# Fitting a minibinder to a PfkB kinase, swap by swap

The surface this binder covers is a patchwork of helices and loops, with an exposed tryptophan, several threonines and a scattering of charged side chains. It belongs to a carbohydrate kinase PfkB domain-containing protein from Blastopirellula. The 77-residue minibinder meets it with three strands and a helix.

Target sequence: MVDIAALREVISLVWRKRIAVAGDLTLRRSLQVSSEGLVAKEEDAVGGIGLVLRALQDLTVDLRVAVTVVGDDGVWFDLKDHFAELTFATDYLQIDKRWTTPVDYQIREGQEVRQWRMRHEGPLNESLSLPLQMQLRAACRQHDGLVLVDRSWGEEAGIIDEEIRRVARSIAEQEARKRLIVWSDAALGRYARWWRYLPPGELADQLAVGGFEGIAAAATEHRETYFLQTGDGLIVAAPGQPAELVTAPIAADFSPDSVLAAIAAAGISGADSRAAGQIGAAAASLAAPVTTGAIAKVIERI

Starting binder: MVKEFKVQPGKDVDGNIVAYVVTLDEDDNVTFNDVKIGKKLARRIAKAIKDDDDDELLEIYNELIDEGKLDESLRFA

A model of the two together, with the target as the first chain:
């Protein structure tokens, strides 16, 4: 049963919330290359947590803060050009010559499209990791909630490594009243006490193998609350509760970053997991940019 | 009468540059609107937010009302 009044109340609080977003801040660079090897066109955009920061801005969240590490390099300079209309606080942003600002390349040559990642070679050393750990804890304490984006390529090629995952678990133990939301490629169970969004992909498929009962069992075993994106809507499973499908049409070009942001904004605004799932499913039914007003209209049609 | 508001830049689904406007009226009703604006104003809003410049944000809000982009009933008291 849908409690529209409760959903409206949650939605009405989003604009007052201050949300920290942690993870790699990347430059997305699209190159069109001619048959002669010339770059005919170059288009840059924000990537990584930049997409989540934009999604939260589209929802009109009060304050957004980035918790991240970038290089003191030309890529960072280029990336800053995209912040003219994207607002977020930089109190927890490290700029350091010993790091390399990550780039997500899309290279088009004729009909062929290839994707490459440029990442700093080597692990996040202690001189960068220790301040990041402290900043993550401080950002969580000083804001209404925390969103973590942990999108490693399986090689730990970014700022979110096992030490940071351990700190995230520690934060959840220490900040029991804070809503903590993650999108992570890490194995299930790495984010106990967190809400976890799983967009379509390999990890989502692994979780879905056992059906609703298997999803609920995994949530209980790992103490993670799952928001599993499917073609029919969003499956929500909190520890100790049955898994339920929030049925909704899915926009062909839906934005996982917008769904993550909507779930986070709702949960940070006081929604329980089922209400946040309804708001997230509404967000998934909409093309980006996803606004709070558009979500409200979808909710009223239920 | 509006007792509190927030303005942020963004885009609508058609790619138009907009101001997202949230208003809280005297009866505690919260309303979300978007208003088509130009790129220069969007950057001005973003700068005002980054600078925590409440006076500039109020000026921008009043300009939106004066230009008829927001209903006169939404004037901040």

Every structure here, and every verdict on whether a swap helps or harms binding, is computed rather than measured. Each round makes one swap in the parent, the best design so far.

## Round 1: K50→R

K50, on the binder's helix, rests against target T87 and hydrogen-bonds to the backbone of target F83. The binder bearing K50→R is predicted to stick better than the parent, and takes its place.

R50 keeps those contacts and adds a hydrogen bond to the backbone of target A84, although binder A46 leaves target E85. Arginine's broad, donor-rich tip probably suits this run of loop carbonyls.

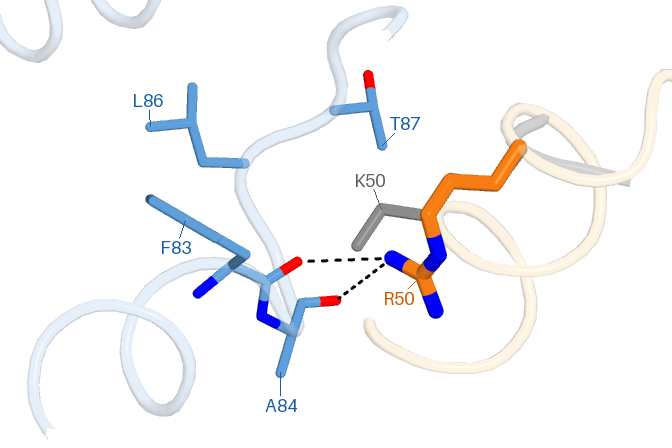
K50→R beside target F83, A84, L86 and T87, with the old side chain gray, the new one orange and target residues blue. Here and below, any dashes link polar atoms that lie close in one sampled model; the text follows the consensus of the predictions, so the two can differ.

## Round 2: R43→H

On the same helix, R43 leans on target A84. Set against the parent, R43→H comes out about equal in predicted binding, so the parent stays.

Histidine touches target A84 and E85, which suggests that a shorter side chain serves just as well here.

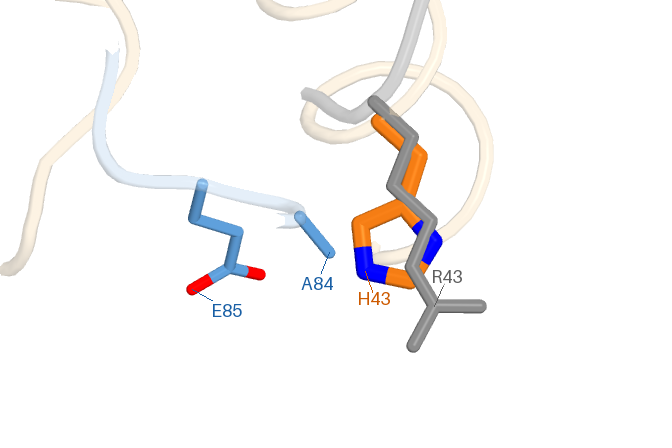
R43→H with target A84 and E85.

## Round 3: Q8→K

Q8, in the binder's first strand, lies against target T60 and hydrogen-bonds to target R64 and the V61 backbone. When you put Q8→K into the binder, predicted affinity falls sharply, and the swap is dropped.

The variant cannot be placed reliably on the target, so its contacts are unknown. A positive charge near R64 is one possible cause.

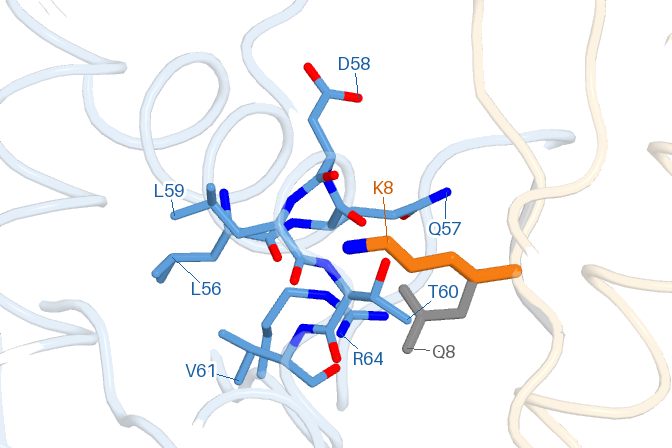
Q8→K laid onto the parent's pose, near target Q57, T60, V61 and R64.

## Round 4: E4→R

E4, also in the first strand, sits against target W15 and forms a salt bridge with target R16. With E4→R, the binder is expected to hold far less well than the parent, so E4 stays.

Arginine still reaches W15, but puts a positive charge beside R16, and binder F32 loses touch with target G293. Turning attraction into repulsion is the likely problem.

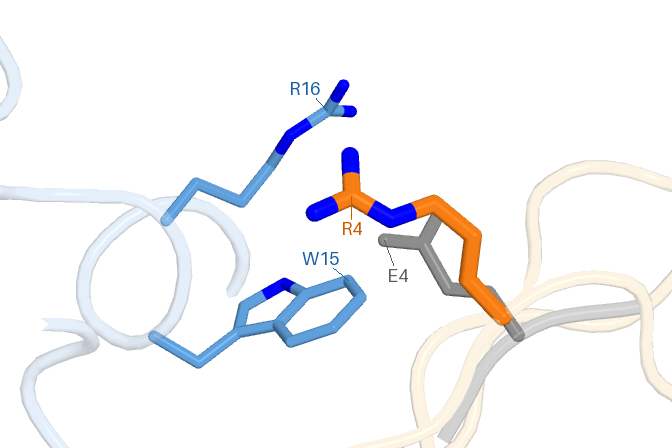
E4→R with target W15 and R16.

## Round 5: I49→V

The binder's helix residue I49 contacts target T87. The computed comparison puts I49→V ahead of the parent, and the swap is carried forward.

Valine still meets T87. Binder Q8 now hydrogen-bonds to T87 instead of the target's V61 backbone, binder P9 also reaches T87, and binder A46 replaces A42 against target E85. The smaller side chain may let the surfaces settle differently.

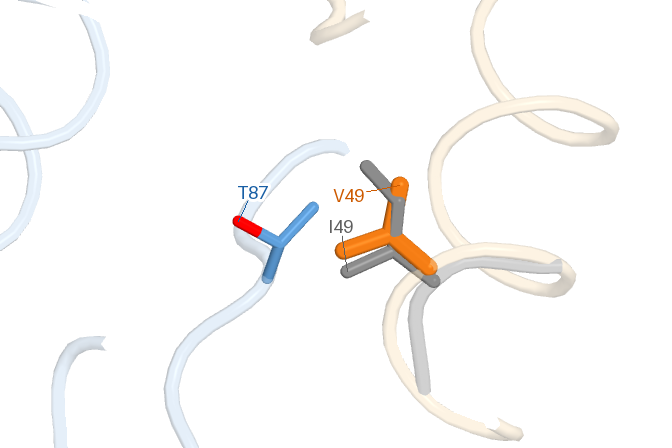
I49→V with target T87.

## Round 6: E4→Q

Binder E4 still touches target W15 and pairs with R16. Introduce E4→Q and modelled affinity falls, leaving the parent in place.

Glutamine hydrogen-bonds to R16 but gives up the salt bridge and the W15 contact, while binder K6 gains target T60. A neutral amide appears to be an incomplete substitute for the carboxylate.

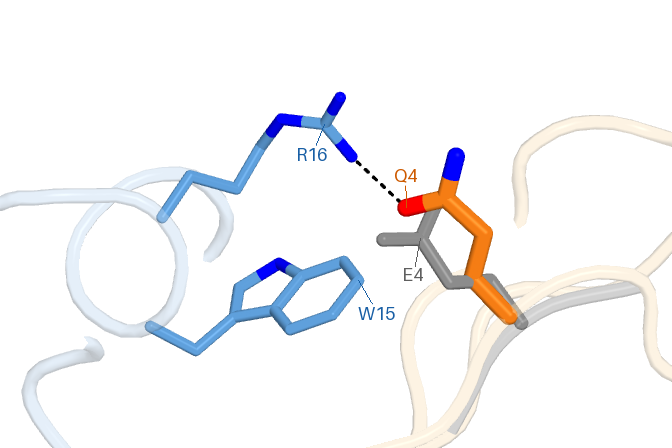
E4→Q with target W15 and R16.

## Round 7: Q8→L

Binder Q8 now rests on target Q57 and T60 and hydrogen-bonds to T87. The design carrying Q8→L is predicted to bind better, and becomes the parent.

Leucine keeps only T60, which binder Y20 now touches too. Binder P9 leaves T87, and R50 loses a hydrogen bond to the backbone of target L86. A nonpolar side chain may suit T60's methyl group, and should cost less to pull out of water than glutamine or lysine.

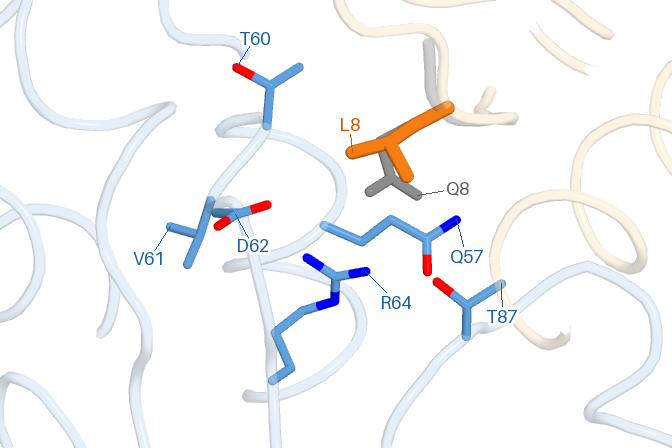
Q8→L among target Q57, T60, V61, R64 and T87.

## Round 8: Y20→K

Y20, in the binder's second strand, hydrogen-bonds to target D58 and lies across D58, T60 and T291. Against the parent, Y20→K is computed to bind worse and is set aside.

Lysine touches D58 and bonds to its backbone, but misses T60 and T291, and contacts shift around binder F32 and R50. A positive charge near aspartate apparently cannot replace the ring's broad coverage.

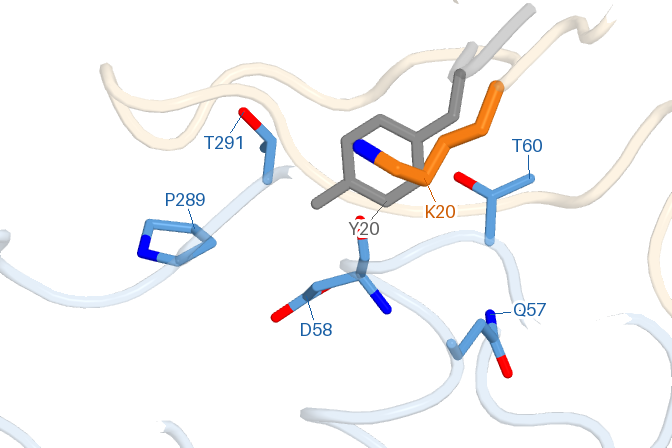
Y20→K with target D58, T60 and T291.

## Round 9: D12→R

D12, in the binder's first strand, only grazes target P289. When D12→R goes in, predicted affinity drops steeply, so the aspartate remains.

Arginine just brushes target L38. Binder K6 no longer nestles against target D62, and R50 loses its bond to the backbone of target F83. The faint contacts at position 12 do not explain so large a loss.

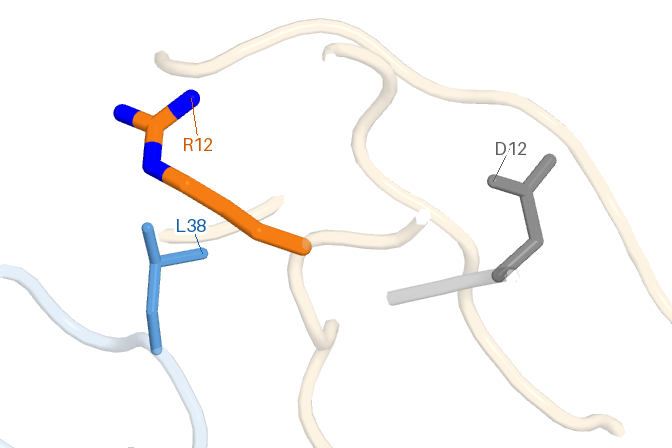
D12→R near target L38, with the parent laid onto the new pose.

## Round 10: R43→M

In this parent, binder R43 only skims target A84 and E85. The binder bearing R43→M is expected to stick about as well as the parent, which is kept.

Methionine makes glancing contact with A84. Together with the histidine result, this suggests that the charge here matters little.

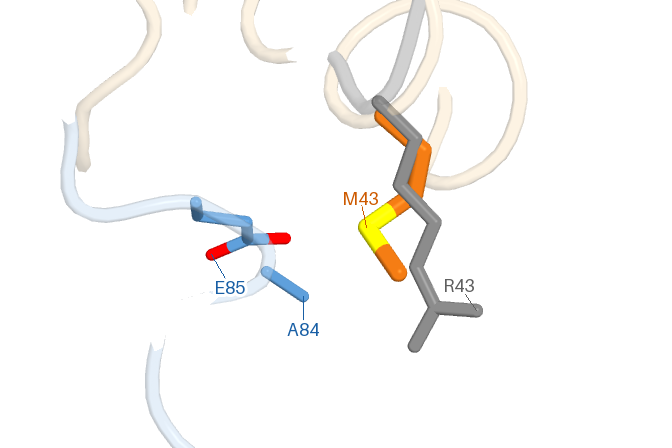
R43→M with target A84 and E85.

## Round 11: P9→E

P9, in the binder's first strand, touches target E85 and hydrogen-bonds through its backbone to target Q57. In predicted binding, P9→E lands far behind the parent and is discarded.

No trustworthy arrangement of the complex emerges. Glutamate might repel E85, or losing proline's rigidity might loosen the backbone, but both are guesses.

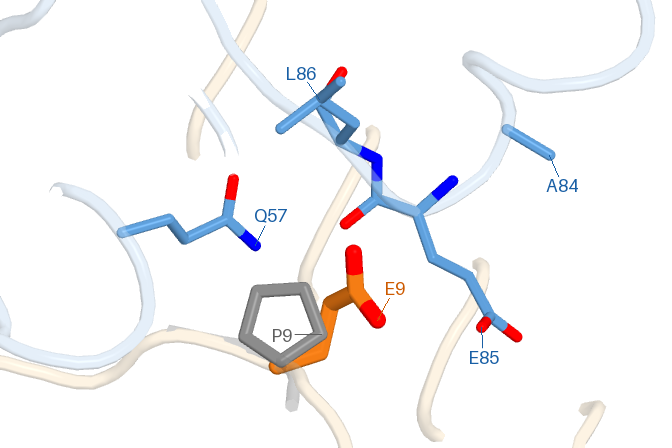
P9→E laid onto the parent's pose, near target Q57, A84, E85 and L86.

## Round 12: F5→M

Binder F5, on the same strand, scarcely reaches target W15. When you make the F5→M swap, computed affinity roughly holds, and the parent is unchanged.

Methionine's contact with W15 is also slight, so this position probably adds little to the interface.

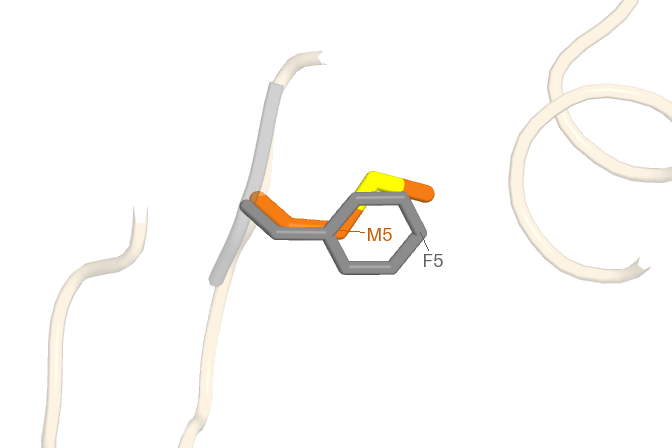
F5→M, with no target residue close enough to draw.

## Round 13: E4→H

The parent's E4 retains its contact with target W15 and its salt bridge to R16. The binder with E4→H is predicted to attach less well, and glutamate stays.

Histidine keeps W15 but loses the salt bridge, and binder R50 loses its bond to the backbone of target A84. Charge plausibly explains the series: glutamine and mostly neutral histidine do worse than glutamate, and positive arginine far worse.

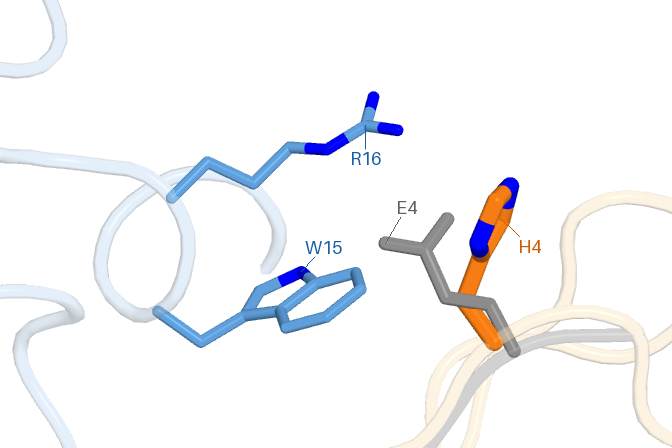
E4→H with target W15 and R16.

## Round 14: L24→T

L24, in the binder's second strand, presses against target W15. Compared with the parent, L24→T gives weaker modelled binding and is not kept.

Threonine still touches W15, while binder R50 again loses its bond to target A84. A shorter, more polar side chain probably covers the indole ring less well.

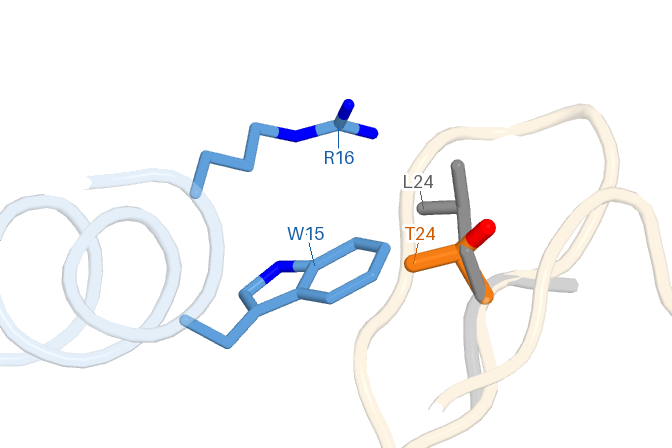
L24→T with target W15 and R16.

## What this target wants

The best design carries K50→R, I49→V and Q8→L. It is predicted to bind far better than the start, with a confidently modelled interface.

Final binder: MVKEFKVLPGKDVDGNIVAYVVTLDEDDNVTFNDVKIGKKLARRIAKAVRDDDDDELLEIYNELIDEGKLDESLRFA

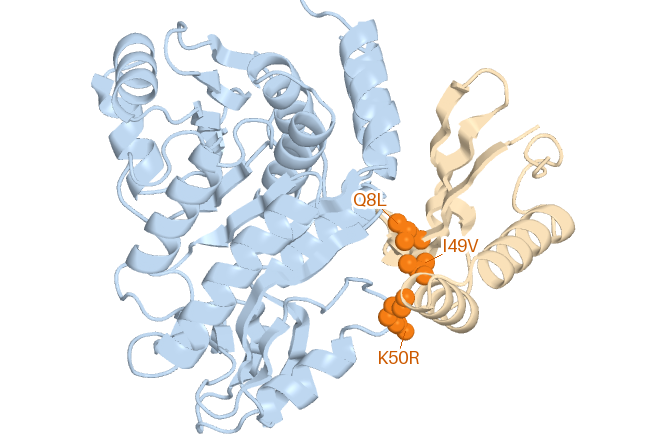
The final complex, with the target pale blue, the binder pale orange and the side chains that differ from the start as orange spheres.

Along the binder's strands, the predictions favor nonpolar cover for target W15 and T60: leucine at 8 and 24, and tyrosine at 20, which also bonds to target D58. They favor glutamate at 4, opposite target R16, and proline at 9. Binder K6 pairs with target D62, and binder V22, V30 and F32 extend the nonpolar face, though none of these was varied.

On the binder's helix, the predictions favor a compact valine at 49 against target T87, and arginine at 50 to bond with the loop backbone. Binder positions 5 and 43 tolerate the swaps tried. The changes to avoid, by these predictions, are a neutral or positive residue at 4, lysine at 8 or 20, glutamate at 9, threonine at 24 and, for unclear reasons, arginine at 12.